Scientist: The target is a DUF6916 domain-containing protein from Skermanella stibiiresistens.

Target sequence: MGVMMICEVVEIDYFQKQIGNIFMAQIGMEQVELRLIRIKEEVRGPRSTRTPFTLTFANPRDDERLERGRYDLVSEEGRKFQEVNLAPQAVRGQIQTYVAFFR

Starting nanobody, numbered sequentially along its chain: QVQLVESGGGLVQAGGSLRLSCAASRRIISGYNMAWFRQAPGKEREFVAKIGPFTGTTTYGDSVKGRFTISRDNAEYLVYLQMDSLKPEDTAVYYCAAQSVFFSTITTETPAYWGQGTQVTVSS

Computed backbone of the complex, before any changes:
Amino acid sequence: MGVMMICEVVEIDYFQKQIGNIFMAQIGMEQVELRLIRIKEEVRGPRSTRTPFTLTFANPRDDERLERGRYDLVSEEGRKFQEVNLAPQAVRGQIQTYVAFFR
Amino acid sequence: QVQLVESGGGLVQAGGSLRLSCAASRRIISGYNMAWFRQAPGKEREFVAKIGPFTGTTTYGDSVKGRFTISRDNAEYLVYLQMDSLKPEDTAVYYCAAQSVFFSTITTETPAYWGQGTQVTVSS
């Protein structure tokens, strides 16, 4: 309850400070390294209370792949983001990227 | 798959020093919290020291504070435990461990990877 409200309050400017930095996606007891490489502001609807945005991550080693799904993330500063939807974007032969959409 | 291999254990007299090393087989370990635990005969495995991957923040068990120093070399995928002013009660098998940075507390159940251990024996 309180944690979900905190996630909804987190604004794009936190992530803007994190471009180029590493996030870790938790998988069981292990973690996968994701570098935040891009942030895109989406078009805000006339009745929207905030501007949606999309984060793009890349595995900097291109040595691990994530399935589409929800993941807990932790930033280099230790800030946690629960249940982040990550969707793979890149195809075979290119560096795999993942997008997360925040409403 | 990640392998952690400890080395540097041995027999030393009380008041002496040893340096333990832990080598990781894969580069991905550079993003984990790295830790040392120890287990004396008939006792539970106990936390000794932890070092984070980004800020290098260290944490120590009360019984080793001021005597032991953990450090890491991410370029070489190495973790060290410098043990000074050794006491007979430091006699134990010492284990290297890697824990996801997701976990804020270290216990024996949070590491993803463990080494096989190296024996340290401190004679009186």
């Amino acid at each position: 309850m309180g944690v979900m409200m905190i996630c909804e309050v987190v604004e794009i400017d936190y992530f803007q400070k994190q471009i180029g930095n590493i996030f870790m996606a938790q998988i069981g007891m292990e973690q996968v390294e994701l570098r935040l490489i891009r942030i895109k502001e989406e078009v805000r609807g006339p009745r929207s209370t905030r501007t949606p945005f999309t984060l793009t991550f890349a595995n900097p080693r291109d040595d691990e792949r994530l399935e589409r799904g929800r993941y807990d993330l932790v930033s280099e500063e230790g800030r946690k983001f629960q249940e982040v939807n990550l969707a793979p974007q890149a195809v075979r032969g290119q560096i795999q990227t993942y997008v997360a959409f925040f409403r | 798959q990640v392998q952690l291999v400890e080395s540097g254990g041995g027999l030393v007299q009380a008041g002496g020093s040893l340096r333990l090393s832990c080598a990781a087989s894969r580069r991905i370990i550079s993003g984990y919290n790295m830790a040392w635990f120890r287990q004396a005969p008939g006792k539970e495995r106990e936390f000794v020291a932890k070092i984070g991957p980004f800020t290098g923040t260290t944490t120590y068990g009360d019984s080793v504070k001021g005597r032991f120093t953990i450090s890491r070399d991410n370029a070489e995928y190495l973790v060290y435990l410098q043990m000074d002013s050794l006491k007979p009660e430091d006699t134990a098998v010492y284990y290297c461990a890697a824990q996801s940075v997701f976990f804020s507390t270290i216990t024996t159940e949070t590491p993803a990877y463990w080494g096989q251990g190296t024996q340290v024996t401190v004679s009186s």

Colleague: Every structure and binding outcome here comes from computation, with nothing measured experimentally.

Scientist: The nanobody's Ser104, in CDR3, has no steady contact with the target. I only want variants that improve binding. Does S104D qualify?

Colleague: It qualifies; predicted binding goes up. Asp104 forms a salt bridge with the target's Lys80, so the gain probably comes from giving an idle position a charge that complements its neighbor. This variant becomes the parent.

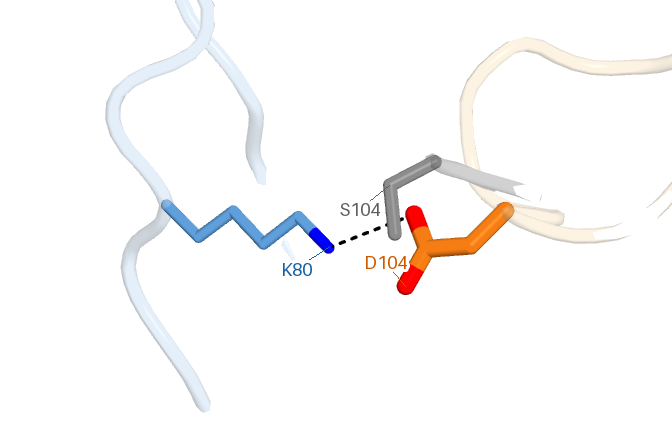
S104D beside target Lys80, with the old side chain gray, the new one orange and target residues blue. These views use one predicted model apiece and draw its polar contacts as dashes; the description keeps to bonds found in a majority of the models.

Scientist: Phe102, in CDR3, lies against the target's Met24, Ala25, Gln26, Gln31, Asp72, Leu73 and Val74. Is F102L a gain or a loss?

Colleague: A predicted loss. Leucine keeps Gln26, Asp72 and Val74 and adds a backbone hydrogen bond to target Lys80, but gives up the rest. Binder Ser100 and Val101 pick up contacts, yet these apparently cannot replace a broad aromatic face. Phe102 stays.

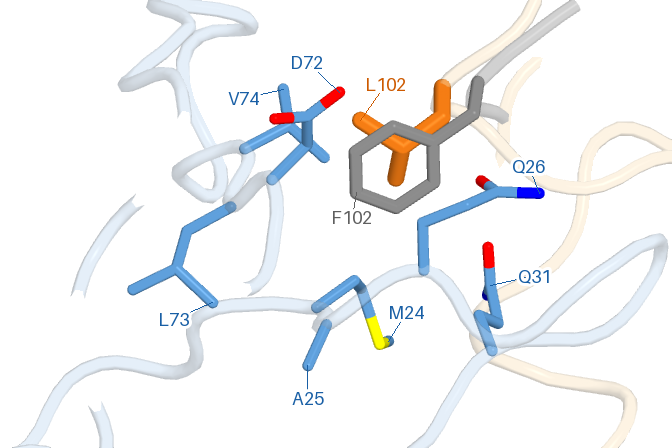
F102L with target Met24, Ala25, Gln26, Gln31, Asp72, Leu73 and Val74.

Scientist: In the same loop, Ser100 hydrogen-bonds to target Gln31, while Val101 touches target Met24 and bonds to Gln31 through its backbone. Will S100A+V101I bind worse?

Colleague: No, better, by the prediction. Ala100 rests against Gln31, and Ile101 keeps valine's contacts while reaching target Val74. Binder Phe54 gains target Ile22, and Phe102 trades the target's Met24, Ala25 and Leu73 for packing and a backbone hydrogen bond with Lys80. A closer nonpolar fit may explain it, though neither substitution can take the credit alone. Both carry forward.

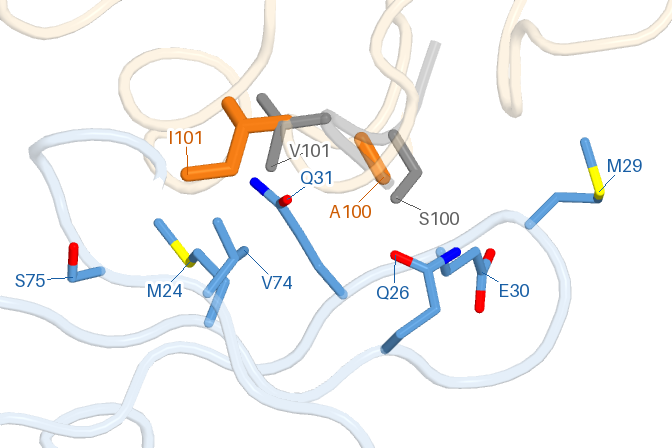
S100A+V101I with target Met24, Gln26, Met29, Glu30, Gln31, Val74 and Ser75.

Scientist: Ala100 now touches target Gln31, and CDR3's Phe103 sits on target Met29. What does A100S+F103Y do to the interaction?

Colleague: It loosens the modelled interaction greatly. Ser100 regains its hydrogen bond and Tyr103 still meets Met29, but binder Phe102 returns to its earlier contacts and lets go of target Lys80, while Phe54 loses target Ile22. The loop seems to settle less favorably, and either hydroxyl could be responsible. The parent stands.

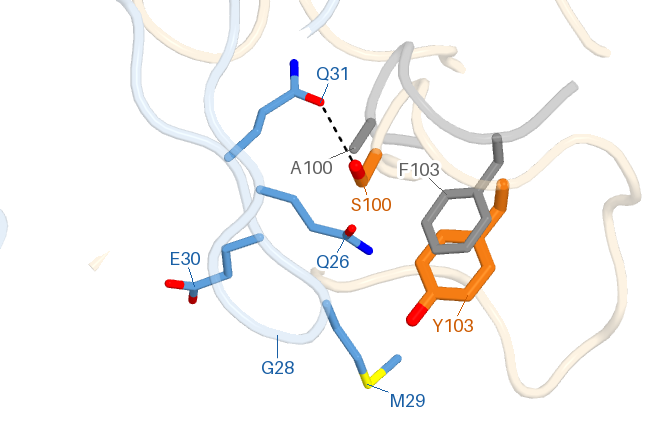
A100S+F103Y with target Gln26, Gly28, Met29, Glu30 and Gln31.

Scientist: Tyr32, in CDR1, packs against target Gln31 and hydrogen-bonds to its backbone. Does Y32K qualify as an improvement?

Colleague: It doesn't; predicted binding falls sharply. Lys32 forms a salt bridge with target Glu30, and binder Arg27 pairs with target Asp63 and Glu64. However, the binder's Arg26 loses its bridge to Asp63, and both position 32 and Ala100 lose Gln31. New charge pairs seem a poor exchange for tyrosine's fit.

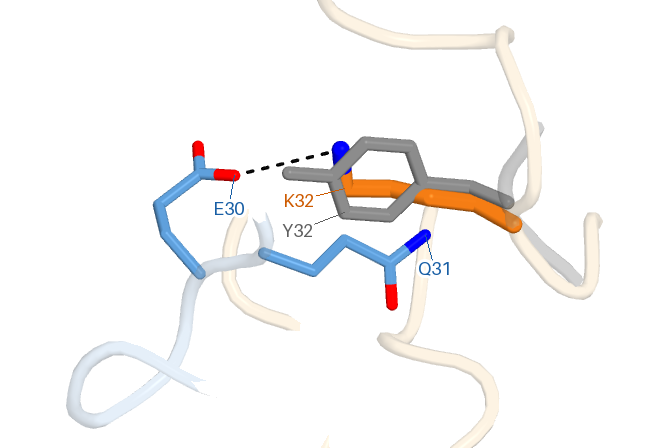
Y32K with target Glu30 and Gln31.

Scientist: CDR1's Arg27 leans on target Arg61, and CDR3's Glu109 only grazes target Met29. Is R27I+E109I a gain or a loss?

Colleague: A large predicted loss, with no reliable binding pose to inspect. Both substitutions replace a charge with a branched hydrophobic group. Arginine may suit the target's acidic loop around Asp63 and Glu64, but the two effects cannot be separated.

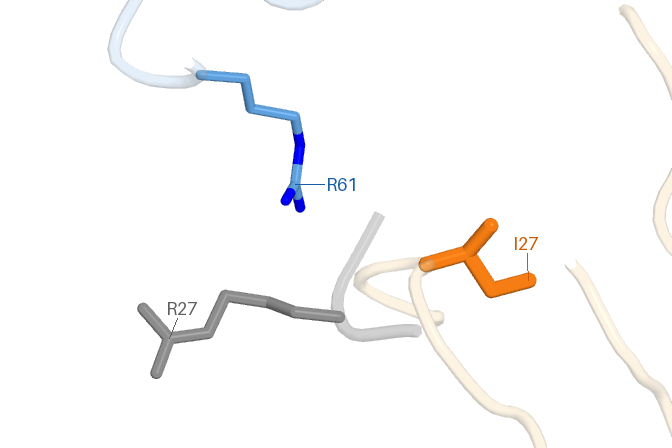
R27I near target Arg61, with the variant overlaid on the parent's pose.

Scientist: Back to Tyr32, with its packing and hydrogen bond at target Gln31. Will Y32L bind worse?

Colleague: Yes, far worse in the prediction, and the nanobody cannot be placed with confidence. Leucine offers neither a flat ring nor a hydroxyl, so hydrophobic bulk alone appears insufficient here.

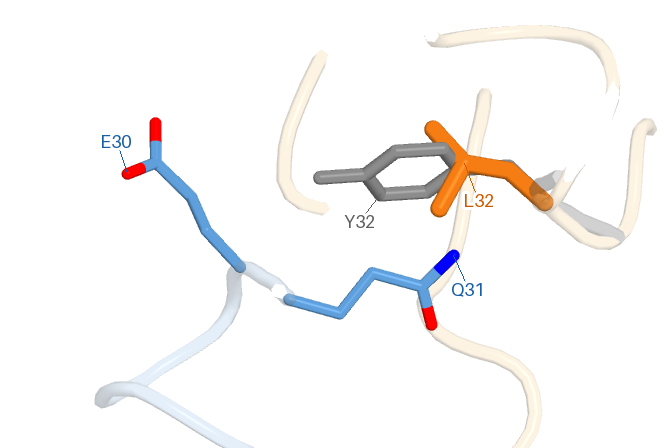
Y32L near target Glu30 and Gln31, superimposed on the parent's pose.

Scientist: While Tyr32 holds target Gln31, CDR3's Tyr113 packs against target Glu30 and hydrogen-bonds to it. What does Y32K+Y113M do?

Colleague: It severely loosens the predicted interaction, leaving no dependable pose. Methionine cannot donate tyrosine's hydrogen bond, but Y32K is already damaging alone, so this says little about position 113.

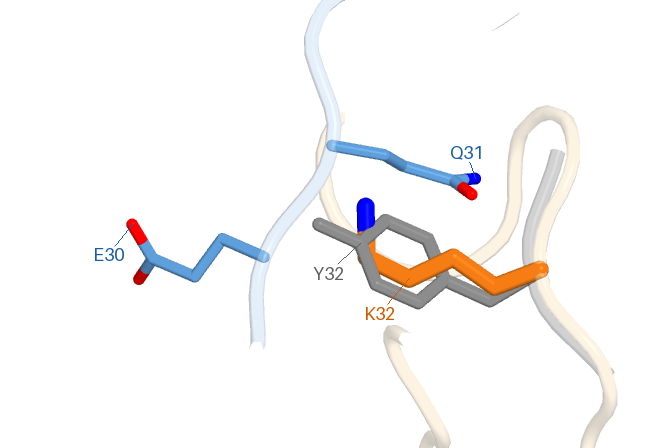
Y32K near target Glu30 and Gln31, with the variant laid over the parent's pose.

Scientist: Gly52, in CDR2, makes no lasting target contact. Phe102 touches the target's Gln26, Asp72, Val74 and Lys80, with a backbone hydrogen bond to that lysine. Does G52T+F102W qualify?

Colleague: It qualifies; computed binding rises. Trp102 keeps those contacts and extends to target Leu73 and Gln82. Binder Arg27 gains a salt bridge to target Glu64, while Arg26 loses its bridge to Asp63. The larger ring plausibly covers this surface better, consistent with the smaller leucine doing worse. Thr52 stays off the target, though it could influence its own loop, so the credit is uncertain. Both join the parent.

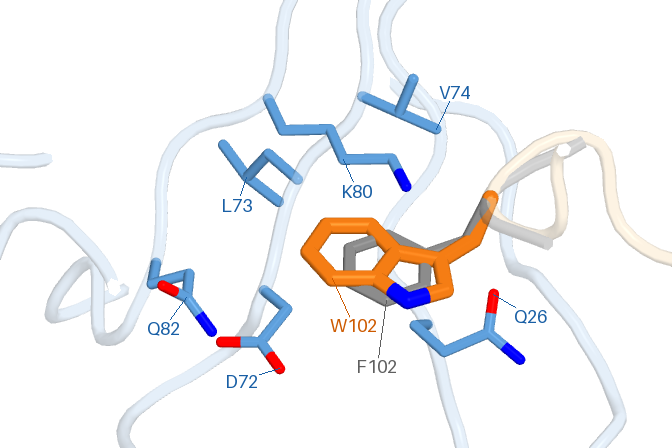
F102W with target Gln26, Asp72, Leu73, Val74, Lys80 and Gln82.

Scientist: In this parent, Tyr32 still lies against target Gln31 and bonds to its backbone. Is Y32Q a gain or a loss?

Colleague: A heavy loss in the prediction, without a trustworthy pose. Glutamine can donate hydrogen bonds, but it is flexible and lacks the ring. The site probably needs tyrosine's shape along with its polar tip.

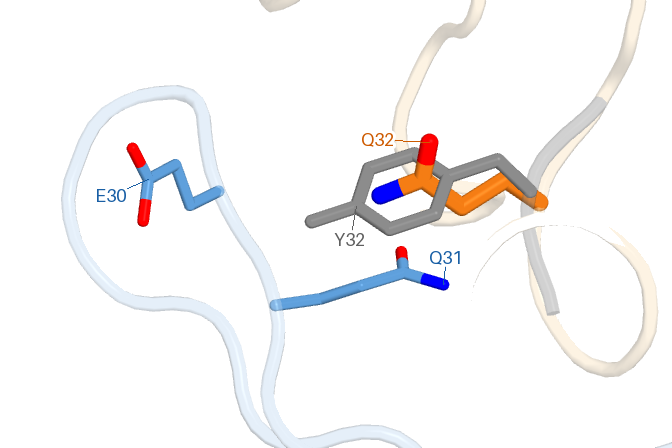
Y32Q with target Glu30 and Gln31.

Scientist: Phe103 rests on target Met29. Will F103Y by itself bind worse?

Colleague: No, it is predicted to bind about equally, so the parent keeps phenylalanine. Tyr103 makes the same contact, suggesting that the ring does the work and the hydroxyl is tolerated. That points toward Ser100 as the trouble in A100S+F103Y, although the parent has changed since then.

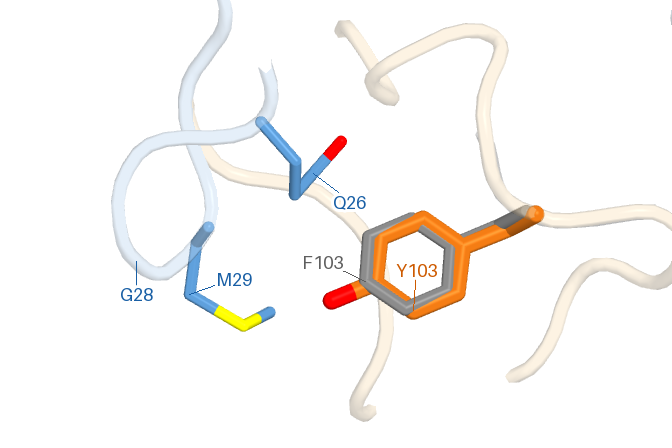
F103Y with target Gln26, Gly28 and Met29.

Scientist: CDR1's Arg26 sits close to another positive charge, the target's Arg61. What does R26V do to the interaction?

Colleague: Nothing notable; the modelled interaction holds. Val26 has no consistent target contact. Any repulsion it relieves is probably weak, as it often is between flexible, exposed side chains. Arg26 stays.

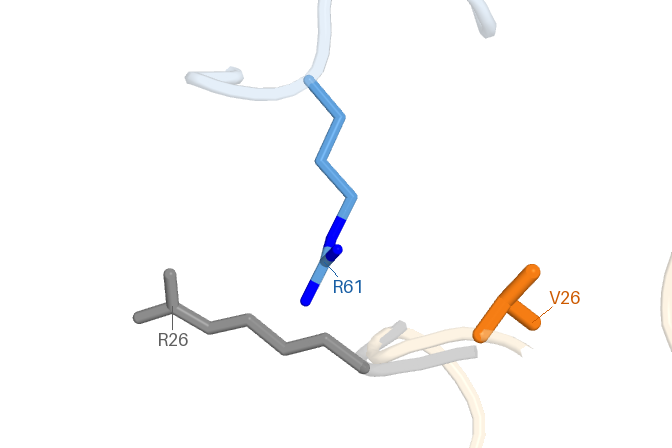
R26V near target Arg61.

Scientist: Phe54, in CDR2, covers the target's Ile22, Met24 and Glu76, and Phe103 covers target Met29. Does F54M+F103M qualify?

Colleague: It doesn't; expected binding drops steeply. Met103 still meets Met29, but Met54 keeps only Glu76. Losing the hydrophobic contact with Ile22 and Met24 is a likely cause, although a flexible chain may also be a poorer partner than a ring at 103.

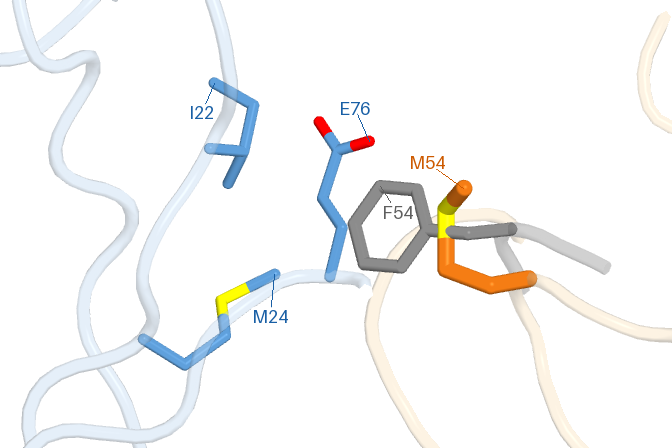
F54M with target Ile22, Met24 and Glu76.

Scientist: Gln99, in CDR3, has no stable contact with the target. Is Q99W a gain or a loss?

Colleague: A large predicted loss, and no convincing pose emerges. The contacts don't explain it. A bulky ring might disturb the loop that presents binder residues 100 to 104, but that is conjecture.

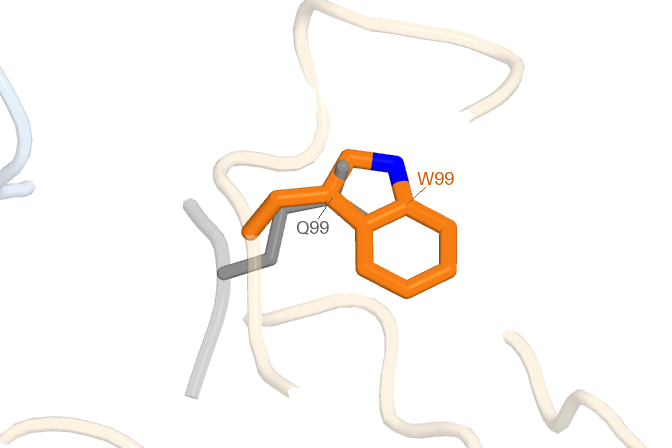
Q99W, with no target residue close enough to be drawn.

Scientist: Take Phe54 on the target's Ile22, Met24 and Glu76 again, and Phe103 on its Met29. Will F54K+F103H bind worse?

Colleague: Yes, much worse, as modelled. Lys54 touches only Glu76, with no salt bridge despite the opposite charges. His103 leaves Met29 and just brushes target Gln26. Both hydrophobic patches lose their partners, and either could account for the drop.

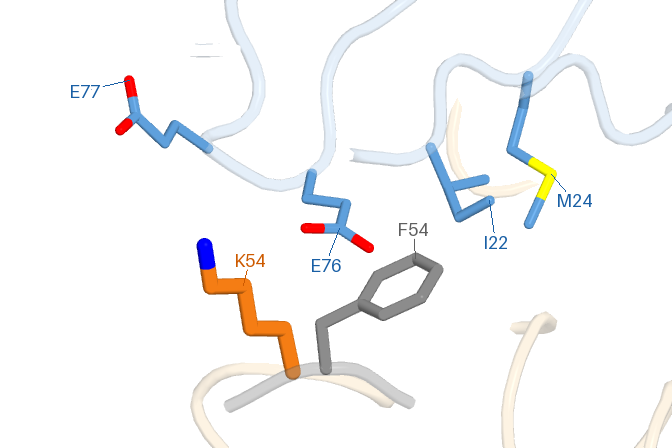
F54K with target Ile22, Met24, Glu76 and Glu77.

Scientist: The binder's Tyr32 and Tyr113 provide packing and hydrogen bonds at target Gln31 and Glu30, respectively. What does Y32S+Y113F do?

Colleague: It loosens the computed interaction drastically, and the pose becomes uncertain. Serine's hydroxyl likely cannot reach as far as tyrosine's, and phenylalanine has none to offer Glu30. Given the other results at 32, serine could explain the whole loss.

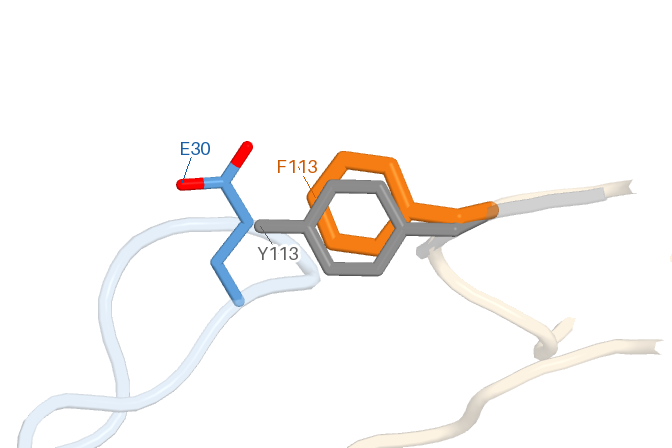
Y113F near target Glu30, with the variant overlaid on the parent's pose.

Scientist: Phe54 remains against the target's Ile22, Met24 and Glu76. Does F54E qualify?

Colleague: It doesn't; predicted binding falls a long way, with no credible pose. Glutamate would put a charge against nonpolar side chains and near the like-charged Glu76. Since the methionine and lysine variants also fare badly, albeit with changes at 103, the missing ring is the likely common cause.

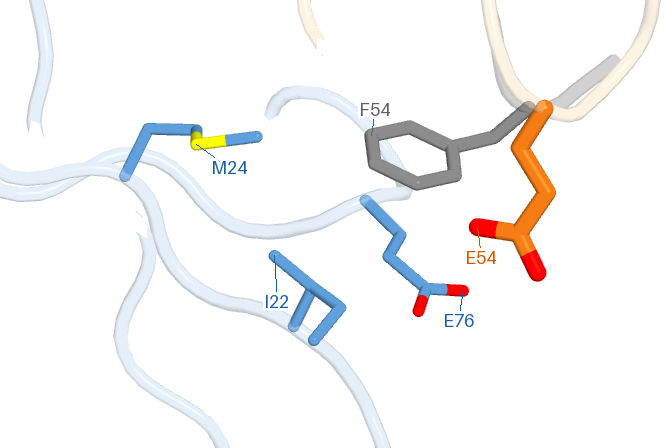
F54E near target Ile22, Met24 and Glu76, superimposed on the parent's pose.

Scientist: Which design is best overall?

Colleague: The one carrying G52T+S100A+V101I+F102W+S104D. It is predicted to bind far better than the starting nanobody, with a confidently modelled interface.

Its sequence: QVQLVESGGGLVQAGGSLRLSCAASRRIISGYNMAWFRQAPGKEREFVAKITPFTGTTTYGDSVKGRFTISRDNAEYLVYLQMDSLKPEDTAVYYCAAQAIWFDTITTETPAYWGQGTQVTVSS

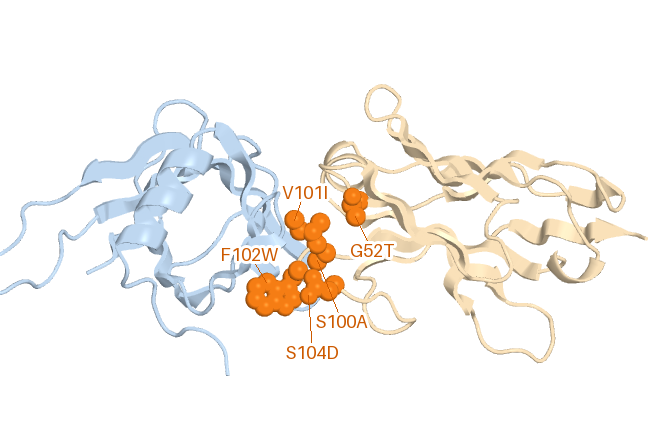
The final complex, with the target pale blue, the binder pale orange and side chains that differ from the start as orange spheres.

Scientist: What does this target want from a binder?

Colleague: The predictions favor aromatic and nonpolar packing across its strands and adjoining loops, with well-placed polar contacts. In CDR3, that means a small alanine at 100 against target Gln31, isoleucine at 101 over target Met24 and Val74, and a large ring at 102 spanning target Gln26, Asp72 to Val74, Lys80 and Gln82. Position 103 takes phenylalanine or tyrosine against target Met29, and aspartate at 104 pairs with target Lys80.

Outside that loop, they most clearly favor keeping binder Tyr32 on target Gln31 and binder Phe54 over target Ile22 and Met24. Binder Tyr113 at target Glu30 and Arg27 at target Glu64 also look worth keeping, though neither is changed alone. Position 26 tolerates valine.

The predictions argue against shrinking the ring at 102, restoring serine at 100 in this loop, putting tryptophan at 99, or trading the rings at 32 and 54 for nonaromatic side chains, even where an opposite charge lies within reach.